# Side-chain chemistry at the interface of a minibinder and a DUF7666 protein

The starting design is a 90-residue minibinder that rests its first and fifth helices against a bacterial DUF7666 domain-containing protein. All structures and binding effects described here are predictions, and none of the binders was made or assayed.

Target sequence: MRAYHFVGATLRDGREIPEDGEWLEHESLVAMCESGLHASRHPFDALQYAPGATLCLVDVEGVVEDQDDKLVARRRRIVRRVDATALLREFARWCVLQVIHLRDAPAVVREYLETGREDLRTAAWAAAWDAAWDAAWAAAWDAQRAKFAEMVNAAFGMEER

Starting binder: NKKSVSAFYYFEYVDVIELQEKLSKEELEKLLEKVIEYLEKKKDKEAIELAKLIKEHGFLKALRIIAKNKKLFKLKRKAYKEVIKEKEKQ

Predicted structure:
């Protein structure tokens, strides 16, 4: 089964991240829910548990727990991986852009959000802290979920139809 | 049924990831201590609660725990901003 998983510098148990195509296996049924191999069917669900910026397409086998937003499996291998740092920055800017019209934001903030220029990030961030912090919590989960999937598909070259 | 988080949540999330990748373990621990100290000096019930979460879980997991709590999320952003502002002056 194909799924998504974010990794940090190491696995959750401290082991090195395996090479692409290498099966990682979990031996114990008793400890599965704590130390089992996690993945998510949707990349936005994977993002909610991400320990770092490396996004993996994975294959999983032997699913022993399957919830709406995550699964636990006996075997997992990385099919492909991308450094999602730039993708995550673009997504974060997109999320703020959806609600920034509700605020009178400084020009440097709008310019940073629209262009993504890293030379503006520090100034824009400082200015944004002085703007009203309670940007709408009504940022739509469904819209964010759809946008993130679109961006992930583009990053893996899976843009279809 | 909808989950709602701040539009700034992923902004904070990326910043925490970048810090964890940029800083040594020792540097990150010092940053955590300064944020915790800032919060504890506020003498505010929410600030003390947030300090405990950061102390127990670190920045990233604490951010996930407070993701839907507007008051704690805003406080975390403020504490982080003030500590980073002080660091950049040095």
């Amino acid at each position: 089964m194909r799924a998504y998983h974010f990794v940090g510098a190491t696995l959750r148990d401290g082991r090195e991240i395996p090479e692409d195509g290498e099966w990682l296996e979990h031996e114990s049924l008793v400890a599965m829910c704590e130390s089992g191999l996690h993945a998510s069917r949707h990349p936005f669900d994977a993002l909610q548990y991400a320990p770092g910026a490396t996004l993996c397409l994975v294959d999983v086998e032997g699913v022993v727990e399957d919830q709406d937003d995550k699964l636990v499996a006996r075997r997992r291998r990385i099919v492909r991986r991308v450094d999602a740092t730039a993708l995550l920055r673009e997504f974060a800017r997109w999320c703020v852009l959806q609600v920034i019209h509700l605020r009178d934001a400084p020009a440097v903030v709008r310019e940073y959000l629209e262009t993504g220029r890293e030379d503006l990030r520090t100034a824009a961030w400082a200015a944004a802290w002085d703007a009203a912090w309670d940007a709408a919590w009504a940022a739509a989960w469904d819209a964010q979920r759809a946008k993130f999937a679109e961006m992930v598909n583009a990053a893996f070259g899976m843009e279809e139809r | 049924n909808k989950k709602s988080v701040s539009a700034f949540y992923y902004f904070e999330y990326v910043d925490v990831i970048e810090l964890q990748e940029k800083l040594s373990k020792e540097e990150l621990e010092k940053l955590l201590e300064k944020v915790i100290e800032y919060l504890e000096k506020k003498k505010d019930k929410e600030a003390i609660e947030l300090a405990k979460l950061i102390k127990e879980h670190g920045f990233l997991k604490a951010l996930r725990i407070i993701a839907k709590n507007k008051k704690l999320f805003k406080l975390k952003r403020k504490a982080y901003k003030e500590v980073i502002k002080e660091k950049e002056k040095q």

On the binder's first helix, Tyr10 sits among target Phe44, Leu47, Phe91, Ala92 and Cys95, while Phe11 reaches target Tyr112 and Trp125. Asp15 and Glu18 form salt bridges with target Arg121 and Arg89, respectively. The fifth helix lies along target Trp129, Trp133 and Trp137. Below, substitutions always belong to the binder, and each variant is built on and compared with the running best, initially the starting design.

## The first helix and its neighbours

Variant 1 changes lysine 3 to tryptophan, isoleucine 17 to asparagine and lysine 81 to glutamate, and the modelled interface deteriorates sharply. No reliable binding arrangement emerges. Both lysines were peripheral, whereas Ile17 lay against target Gly52 and Ala53, a small-residue surface that polar asparagine may cover poorly.

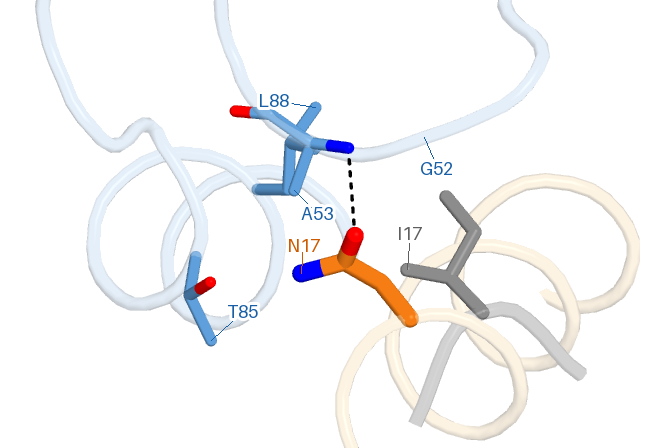
Isoleucine 17 to asparagine near target Gly52 and Ala53, with the old side chain gray, the new one orange and target residues blue. The close-ups each come from a single predicted structure, whose polar contacts are dashed; some don't hold up in repeat predictions, and the text doesn't count them.

Variant 2 combines tyrosine 10 to phenylalanine, glutamate 12 to aspartate and lysine 68 to arginine. The predicted effect is positive, making it the running best. Phe10 keeps most of tyrosine's hydrophobic partners and exchanges target Cys95 for Trp141, plausibly benefiting from having no hydroxyl to bury. The shorter Asp12 hydrogen-bonds to target Trp125, which glutamate only grazed. Arg68 stays marginal, while binder Arg64 gains a hydrogen bond to the backbone of target Gln48.

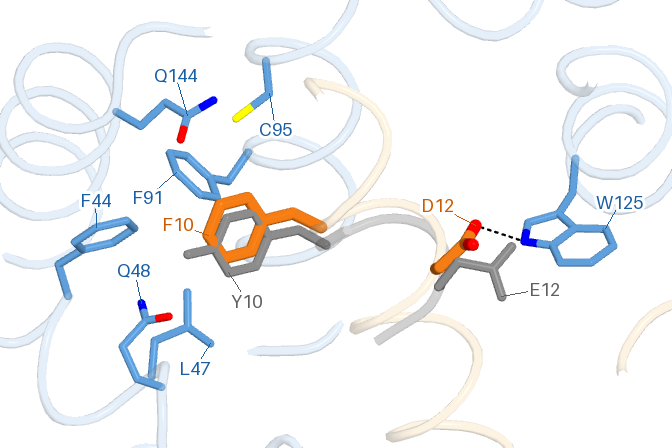
Tyrosine 10 to phenylalanine and glutamate 12 to aspartate, with target Phe44, Leu47, Phe91 and Trp125.

With lysine 3 to methionine and glutamine 20 to arginine, variant 3 has a negative predicted effect. Lys3 packed against target Trp141 in the running best, but methionine finds no lasting partner. Position 20 remains at the fringe of target Pro51, and the fifth helix loses packing against target Trp133.

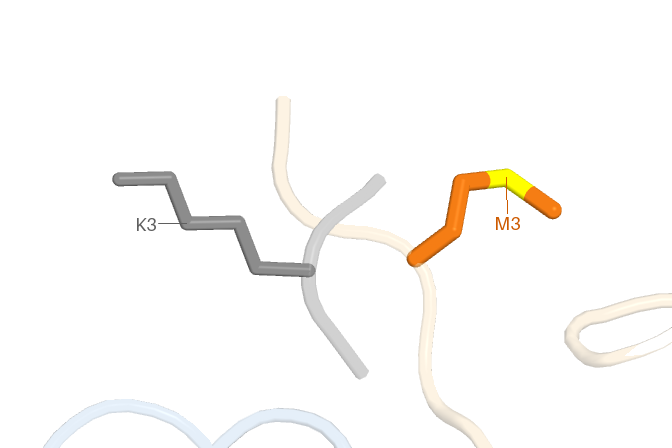
Lysine 3 to methionine, with the old binder superimposed on the new pose and no target residue near enough to draw.

Variant 4 takes aspartate 12 to asparagine and arginine 64 to valine. The modelled interface deteriorates severely, leaving no credible pose. Valine cannot reproduce arginine's hydrogen bond to target Gln48, and neutral asparagine may be a weaker acceptor for target Trp125. Either change could be responsible.

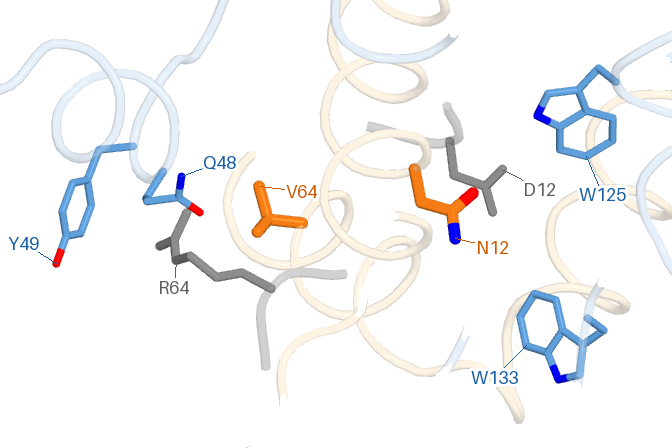
Arginine 64 to valine and aspartate 12 to asparagine, overlaid on the earlier pose near target Gln48 and Trp125.

## The N-terminal loop and the flanks

Serine 4 to tyrosine and lysine 70 to phenylalanine leave the modelled interface of variant 5 about as good as before, so the running best stands. Phe70 gives up a salt bridge with target Asp134 and packing on Trp137, touching Ala135 instead. Tyr4 settles against target Ala138 and Ala140, and new backbone hydrogen bonds along the binder's loop may offset the losses.

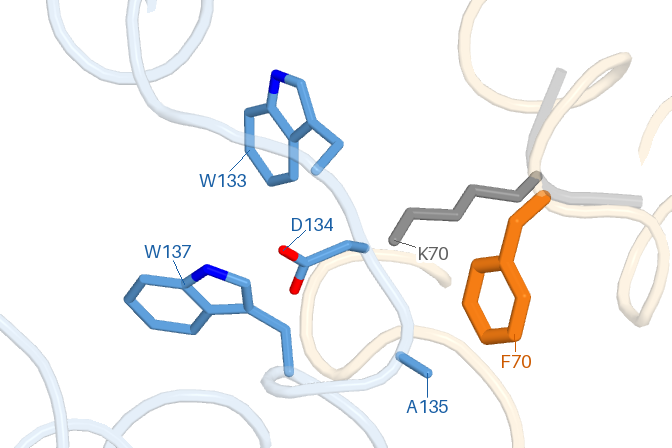
Lysine 70 to phenylalanine beside target Asp134, Ala135 and Trp137.

In variant 6, glutamate 21 to leucine and tyrosine 80 to leucine have a strongly negative predicted effect. The binder cannot be placed with confidence. Glu21 hydrogen-bonded to the backbone of target Ala53, which a leucine side chain cannot do, and Tyr80 offered an aromatic ring to target Trp125.

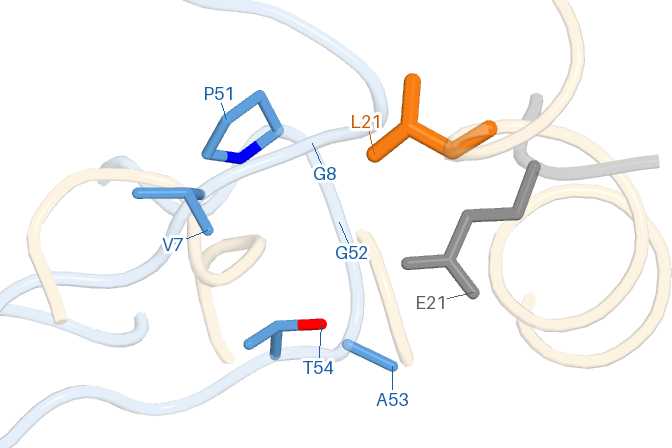
Glutamate 21 to leucine, superimposed on the earlier pose beside target Gly52 and Ala53.

Variant 7, with serine 4 to lysine and alanine 7 to proline, is predicted to be essentially neutral and is not retained. Proline lacks an amide hydrogen, and the backbone hydrogen bond from position 7 to target Ala136 disappears. Its ring adds packing on target Val99 and Trp133, and Lys4 meets target Trp137 and Ala138, possibly in compensation.

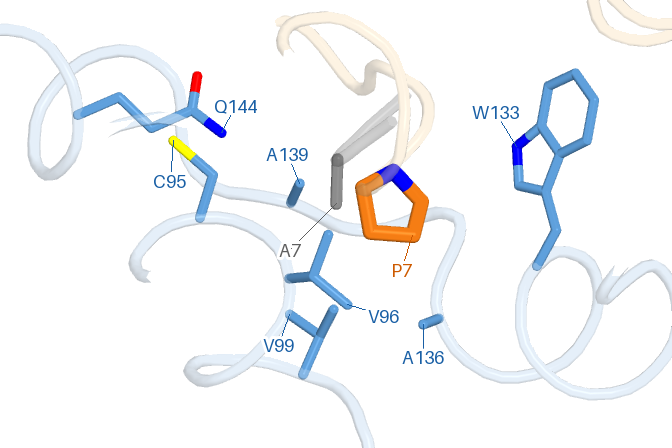
Alanine 7 to proline among target Val99, Trp133 and Ala136.

The substitutions in variant 8 are lysine 70 to alanine and arginine 77 to isoleucine, and the modelled interface deteriorates. Alanine is uncharged and short, forfeiting the salt bridge with target Asp134 and the packing on Trp137. Ile77 keeps target Trp129 but trades Trp133 for Trp125. Long, basic side chains may suit this acidic and aromatic surface.

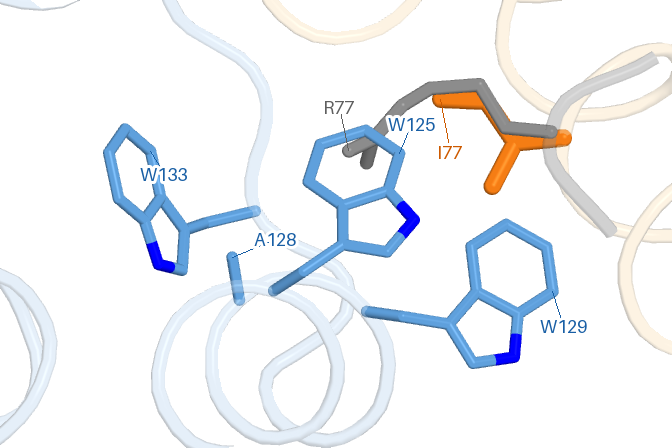
Arginine 77 to isoleucine with target Trp125, Trp129 and Trp133.

Glutamate 21 to tyrosine and tyrosine 80 to glycine give variant 9 a large negative predicted effect, with no dependable pose. Tyrosine may be unable to mimic glutamate's bond to target Ala53, while glycine removes the ring beside target Trp125 and tends to destabilize helices. As in variant 6, the two positions cannot be judged separately.

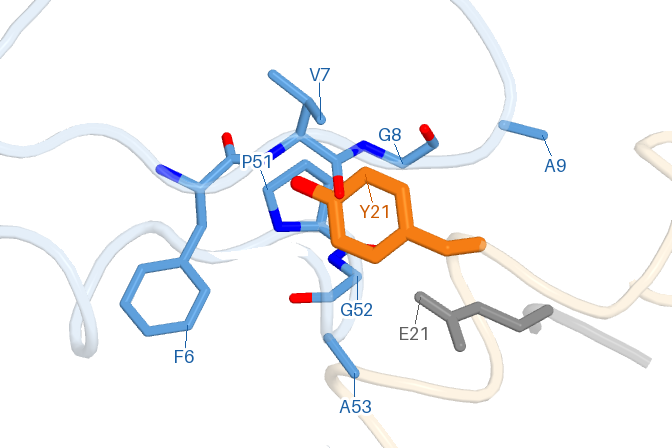
Glutamate 21 to tyrosine, placed on the earlier pose near target Pro51, Gly52 and Ala53.

Variant 10 carries tyrosine 9 to phenylalanine, glutamine 20 to glutamate and arginine 64 to alanine. Its modelled interface deteriorates drastically, and its placement is uncertain. Positions 9 and 20 only brushed the target, so suspicion falls on the loss of arginine's hydrogen bond to target Gln48, as in variant 4.

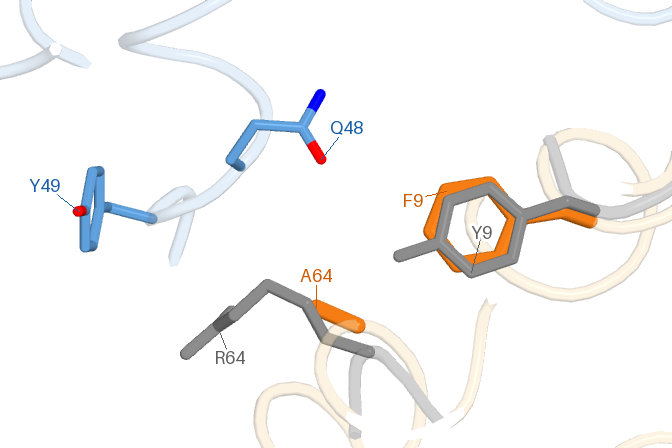
Arginine 64 to alanine and tyrosine 9 to phenylalanine near target Gln48 and Tyr49.

## The hydrophobic pocket and the tryptophan surface

When variant 11 changes aspartate 15 to phenylalanine and valine 16 to leucine, the modelled interface improves, and this becomes the running best. Position 15 loses its salt bridge with target Arg121 but still packs on Trp125, where an aromatic ring is plausibly a better partner than a carboxylate. Position 16 makes no sustained target contact in either form, although leucine could help by favoring the helix.

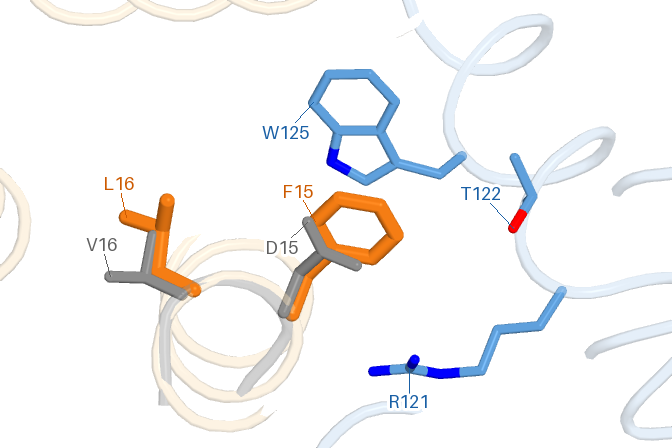
Aspartate 15 to phenylalanine and valine 16 to leucine, with target Arg121, Thr122 and Trp125.

For variant 12, phenylalanine 10 to tyrosine and lysine 81 to glutamate, the predicted effect is negative. Tyr10 hydrogen-bonds to target Gln48 but no longer packs on Trp141 or Gln144, and Glu81 adds a hydrogen bond to target Trp129. The binder's loop also loses contacts. Together with variant 2, this suggests that the pocket prefers a ring without a hydroxyl.

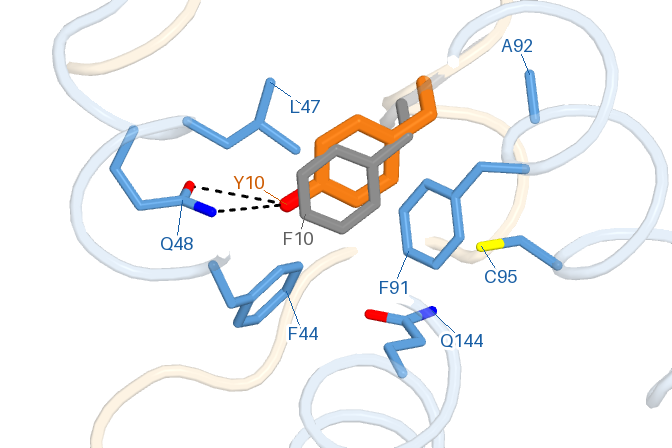
Phenylalanine 10 to tyrosine among target Phe44, Leu47, Gln48 and Gln144.

Variant 13 introduces tyrosine 9 to glutamine, phenylalanine 10 to methionine and tyrosine 13 to glycine, and the modelled interface deteriorates greatly. Gln9 remains peripheral. Met10 stays in the pocket but loses target Gln48, Ala92, Trp141 and Gln144. Glycine abandons tyrosine's hydrogen bonds to the backbone of target Leu47, Gln48 and Ala50, and may also loosen the helix.

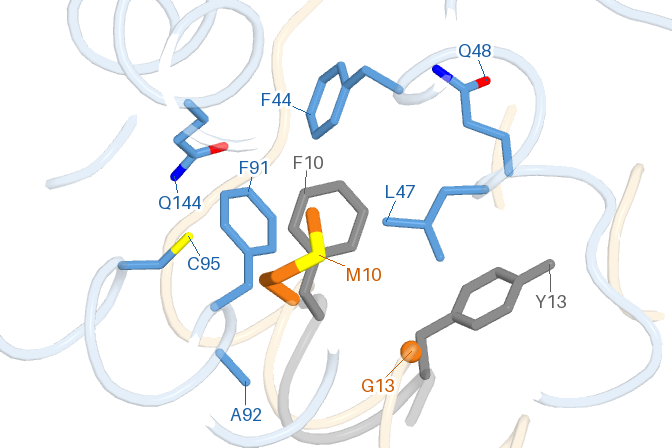
Phenylalanine 10 to methionine and tyrosine 13 to glycine, with target Phe44, Leu47, Gln48 and Phe91.

Alanine 7 to valine and arginine 64 to glutamine have a negative predicted effect in variant 14. Val7 touches target Val99 in place of Ala136 and loses the backbone hydrogen bond. Gln64 still packs on target Tyr49 and adds a bond to the Ala50 backbone. Binder Val5 and Phe10 both lose target Trp141, perhaps because the branched valine displaces the loop.

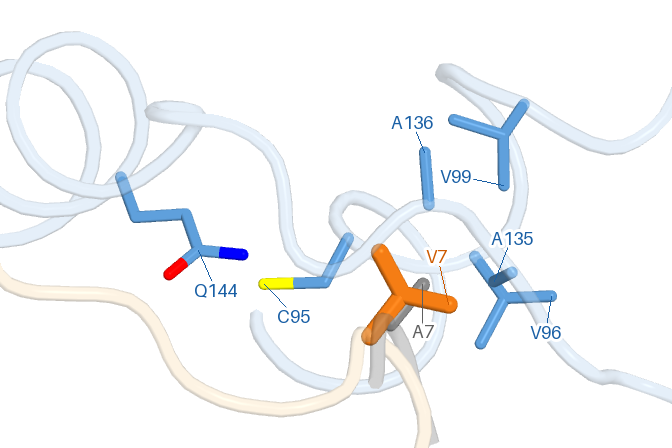
Alanine 7 to valine near target Val96, Val99 and Ala136.

Variant 15 pairs phenylalanine 11 to methionine with tyrosine 13 to lysine. The modelled interface improves, giving a new running best. Flexible Met11 retains target Trp125 and exchanges Tyr112 for Ala92. Lys13 lays its aliphatic stem on target Leu47 and preserves the hydrogen bond to the Gln48 backbone. Since other contacts are lost, these changes do not obviously explain the gain.

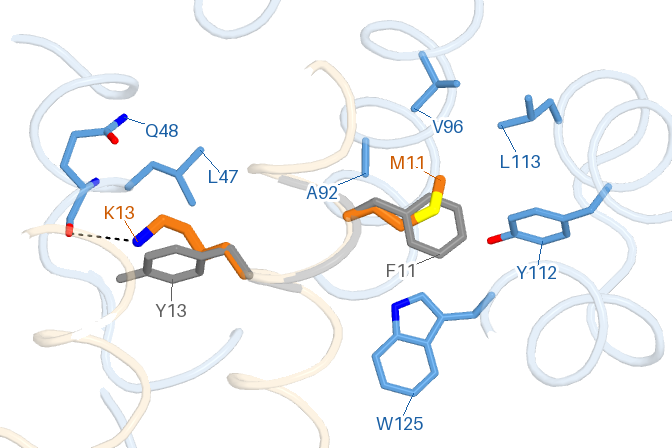
Phenylalanine 11 to methionine and tyrosine 13 to lysine, with target Leu47, Gln48, Ala92 and Trp125.

In variant 16, the substitutions are serine 6 to lysine, phenylalanine 15 to tyrosine and lysine 70 to phenylalanine. The predicted effect is strongly negative, and the binder shifts. Lys6 and Phe70 both leave target Trp137, for Ala135 and for Ala128 and Trp129 respectively. Tyr15 stays on target Trp125, but binder Asp12 loses its hydrogen bond there. Phe70 was tolerated in variant 5, so context probably matters.

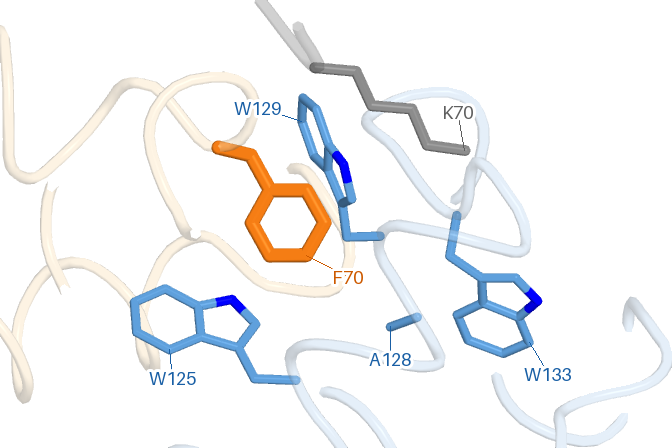
Lysine 70 to phenylalanine, with the old binder overlaid on the new pose near target Ala128 and Trp129.

With alanine 7 to leucine, lysine 13 to serine and phenylalanine 15 to leucine, the modelled interface of variant 17 deteriorates so much that no convincing pose remains. Leu7 may crowd target Ala136, serine is probably too short to reach target Leu47 and Gln48, and Leu15 offers target Trp125 no ring.

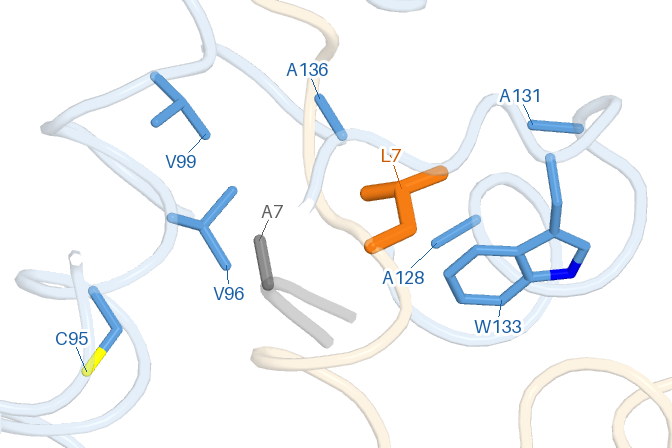
Alanine 7 to leucine near target Val96, Val99, Trp133 and Ala136.

Variant 18 changes serine 4 to phenylalanine, serine 6 to alanine and methionine 11 to phenylalanine, with a negative predicted effect. Phe4 and Ala6 both pack on target Trp137. Phe11 keeps target Trp125 and reaches Val96 and Tyr112 instead of Ala92, while binder Ala7 loses target Ala136. The result is consistent with a preference for methionine at position 11, without isolating it.

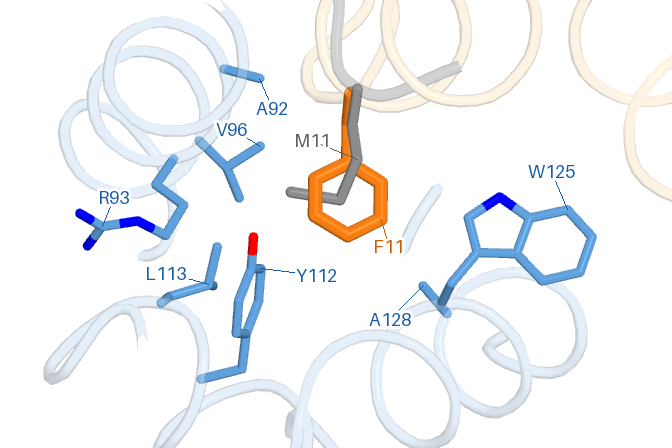
Methionine 11 to phenylalanine among target Ala92, Val96, Tyr112 and Trp125.

## The interface as a whole

The best design overall is variant 15, which accumulates Phe10, Met11, Asp12, Lys13, Phe15, Leu16 and Arg68. Its interface is modelled with confidence and is predicted to be far better than that of the starting design.

Final binder: NKKSVSAFYFMDKVFLIELQEKLSKEELEKLLEKVIEYLEKKKDKEAIELAKLIKEHGFLKALRIIARNKKLFKLKRKAYKEVIKEKEKQ

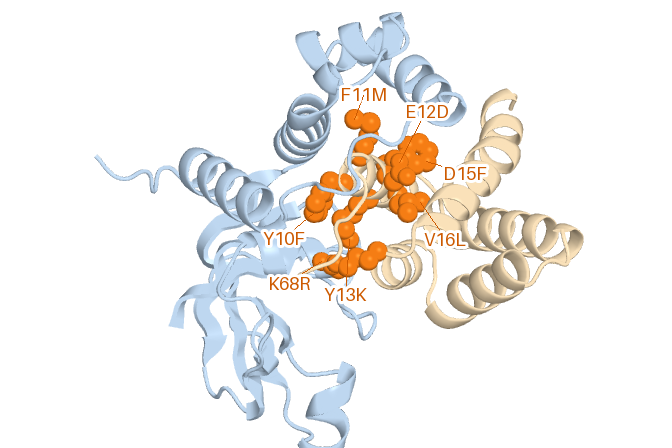
The final complex, with the target pale blue, the binder pale orange and side chains that differ from the start as orange spheres.

Because substitutions always came in groups, preferences at single positions are inferences. The predictions favor a first helix with phenylalanine at 10, in the pocket around target Phe44, Leu47 and Phe91, and with methionine at 11, aspartate at 12 and phenylalanine at 15 around target Trp125. Hydrophobic Val14 and Ile17 and the salt bridges from Glu18 to target Arg89 and Arg121 extend this face.

At the edges, the predictions favor long polar side chains that reach the target's backbone: Lys13 and Arg64 at target Gln48, and Glu21 at target Ala53. Basic residues at 70, 74, 77 and 81, together with Tyr80, suit the target's tryptophans and aspartates along the fifth helix. The changes to avoid are a hydroxyl on the ring at 10, valine or leucine at 7, short side chains at 13 or 64, and replacing Glu21 and Tyr80 together.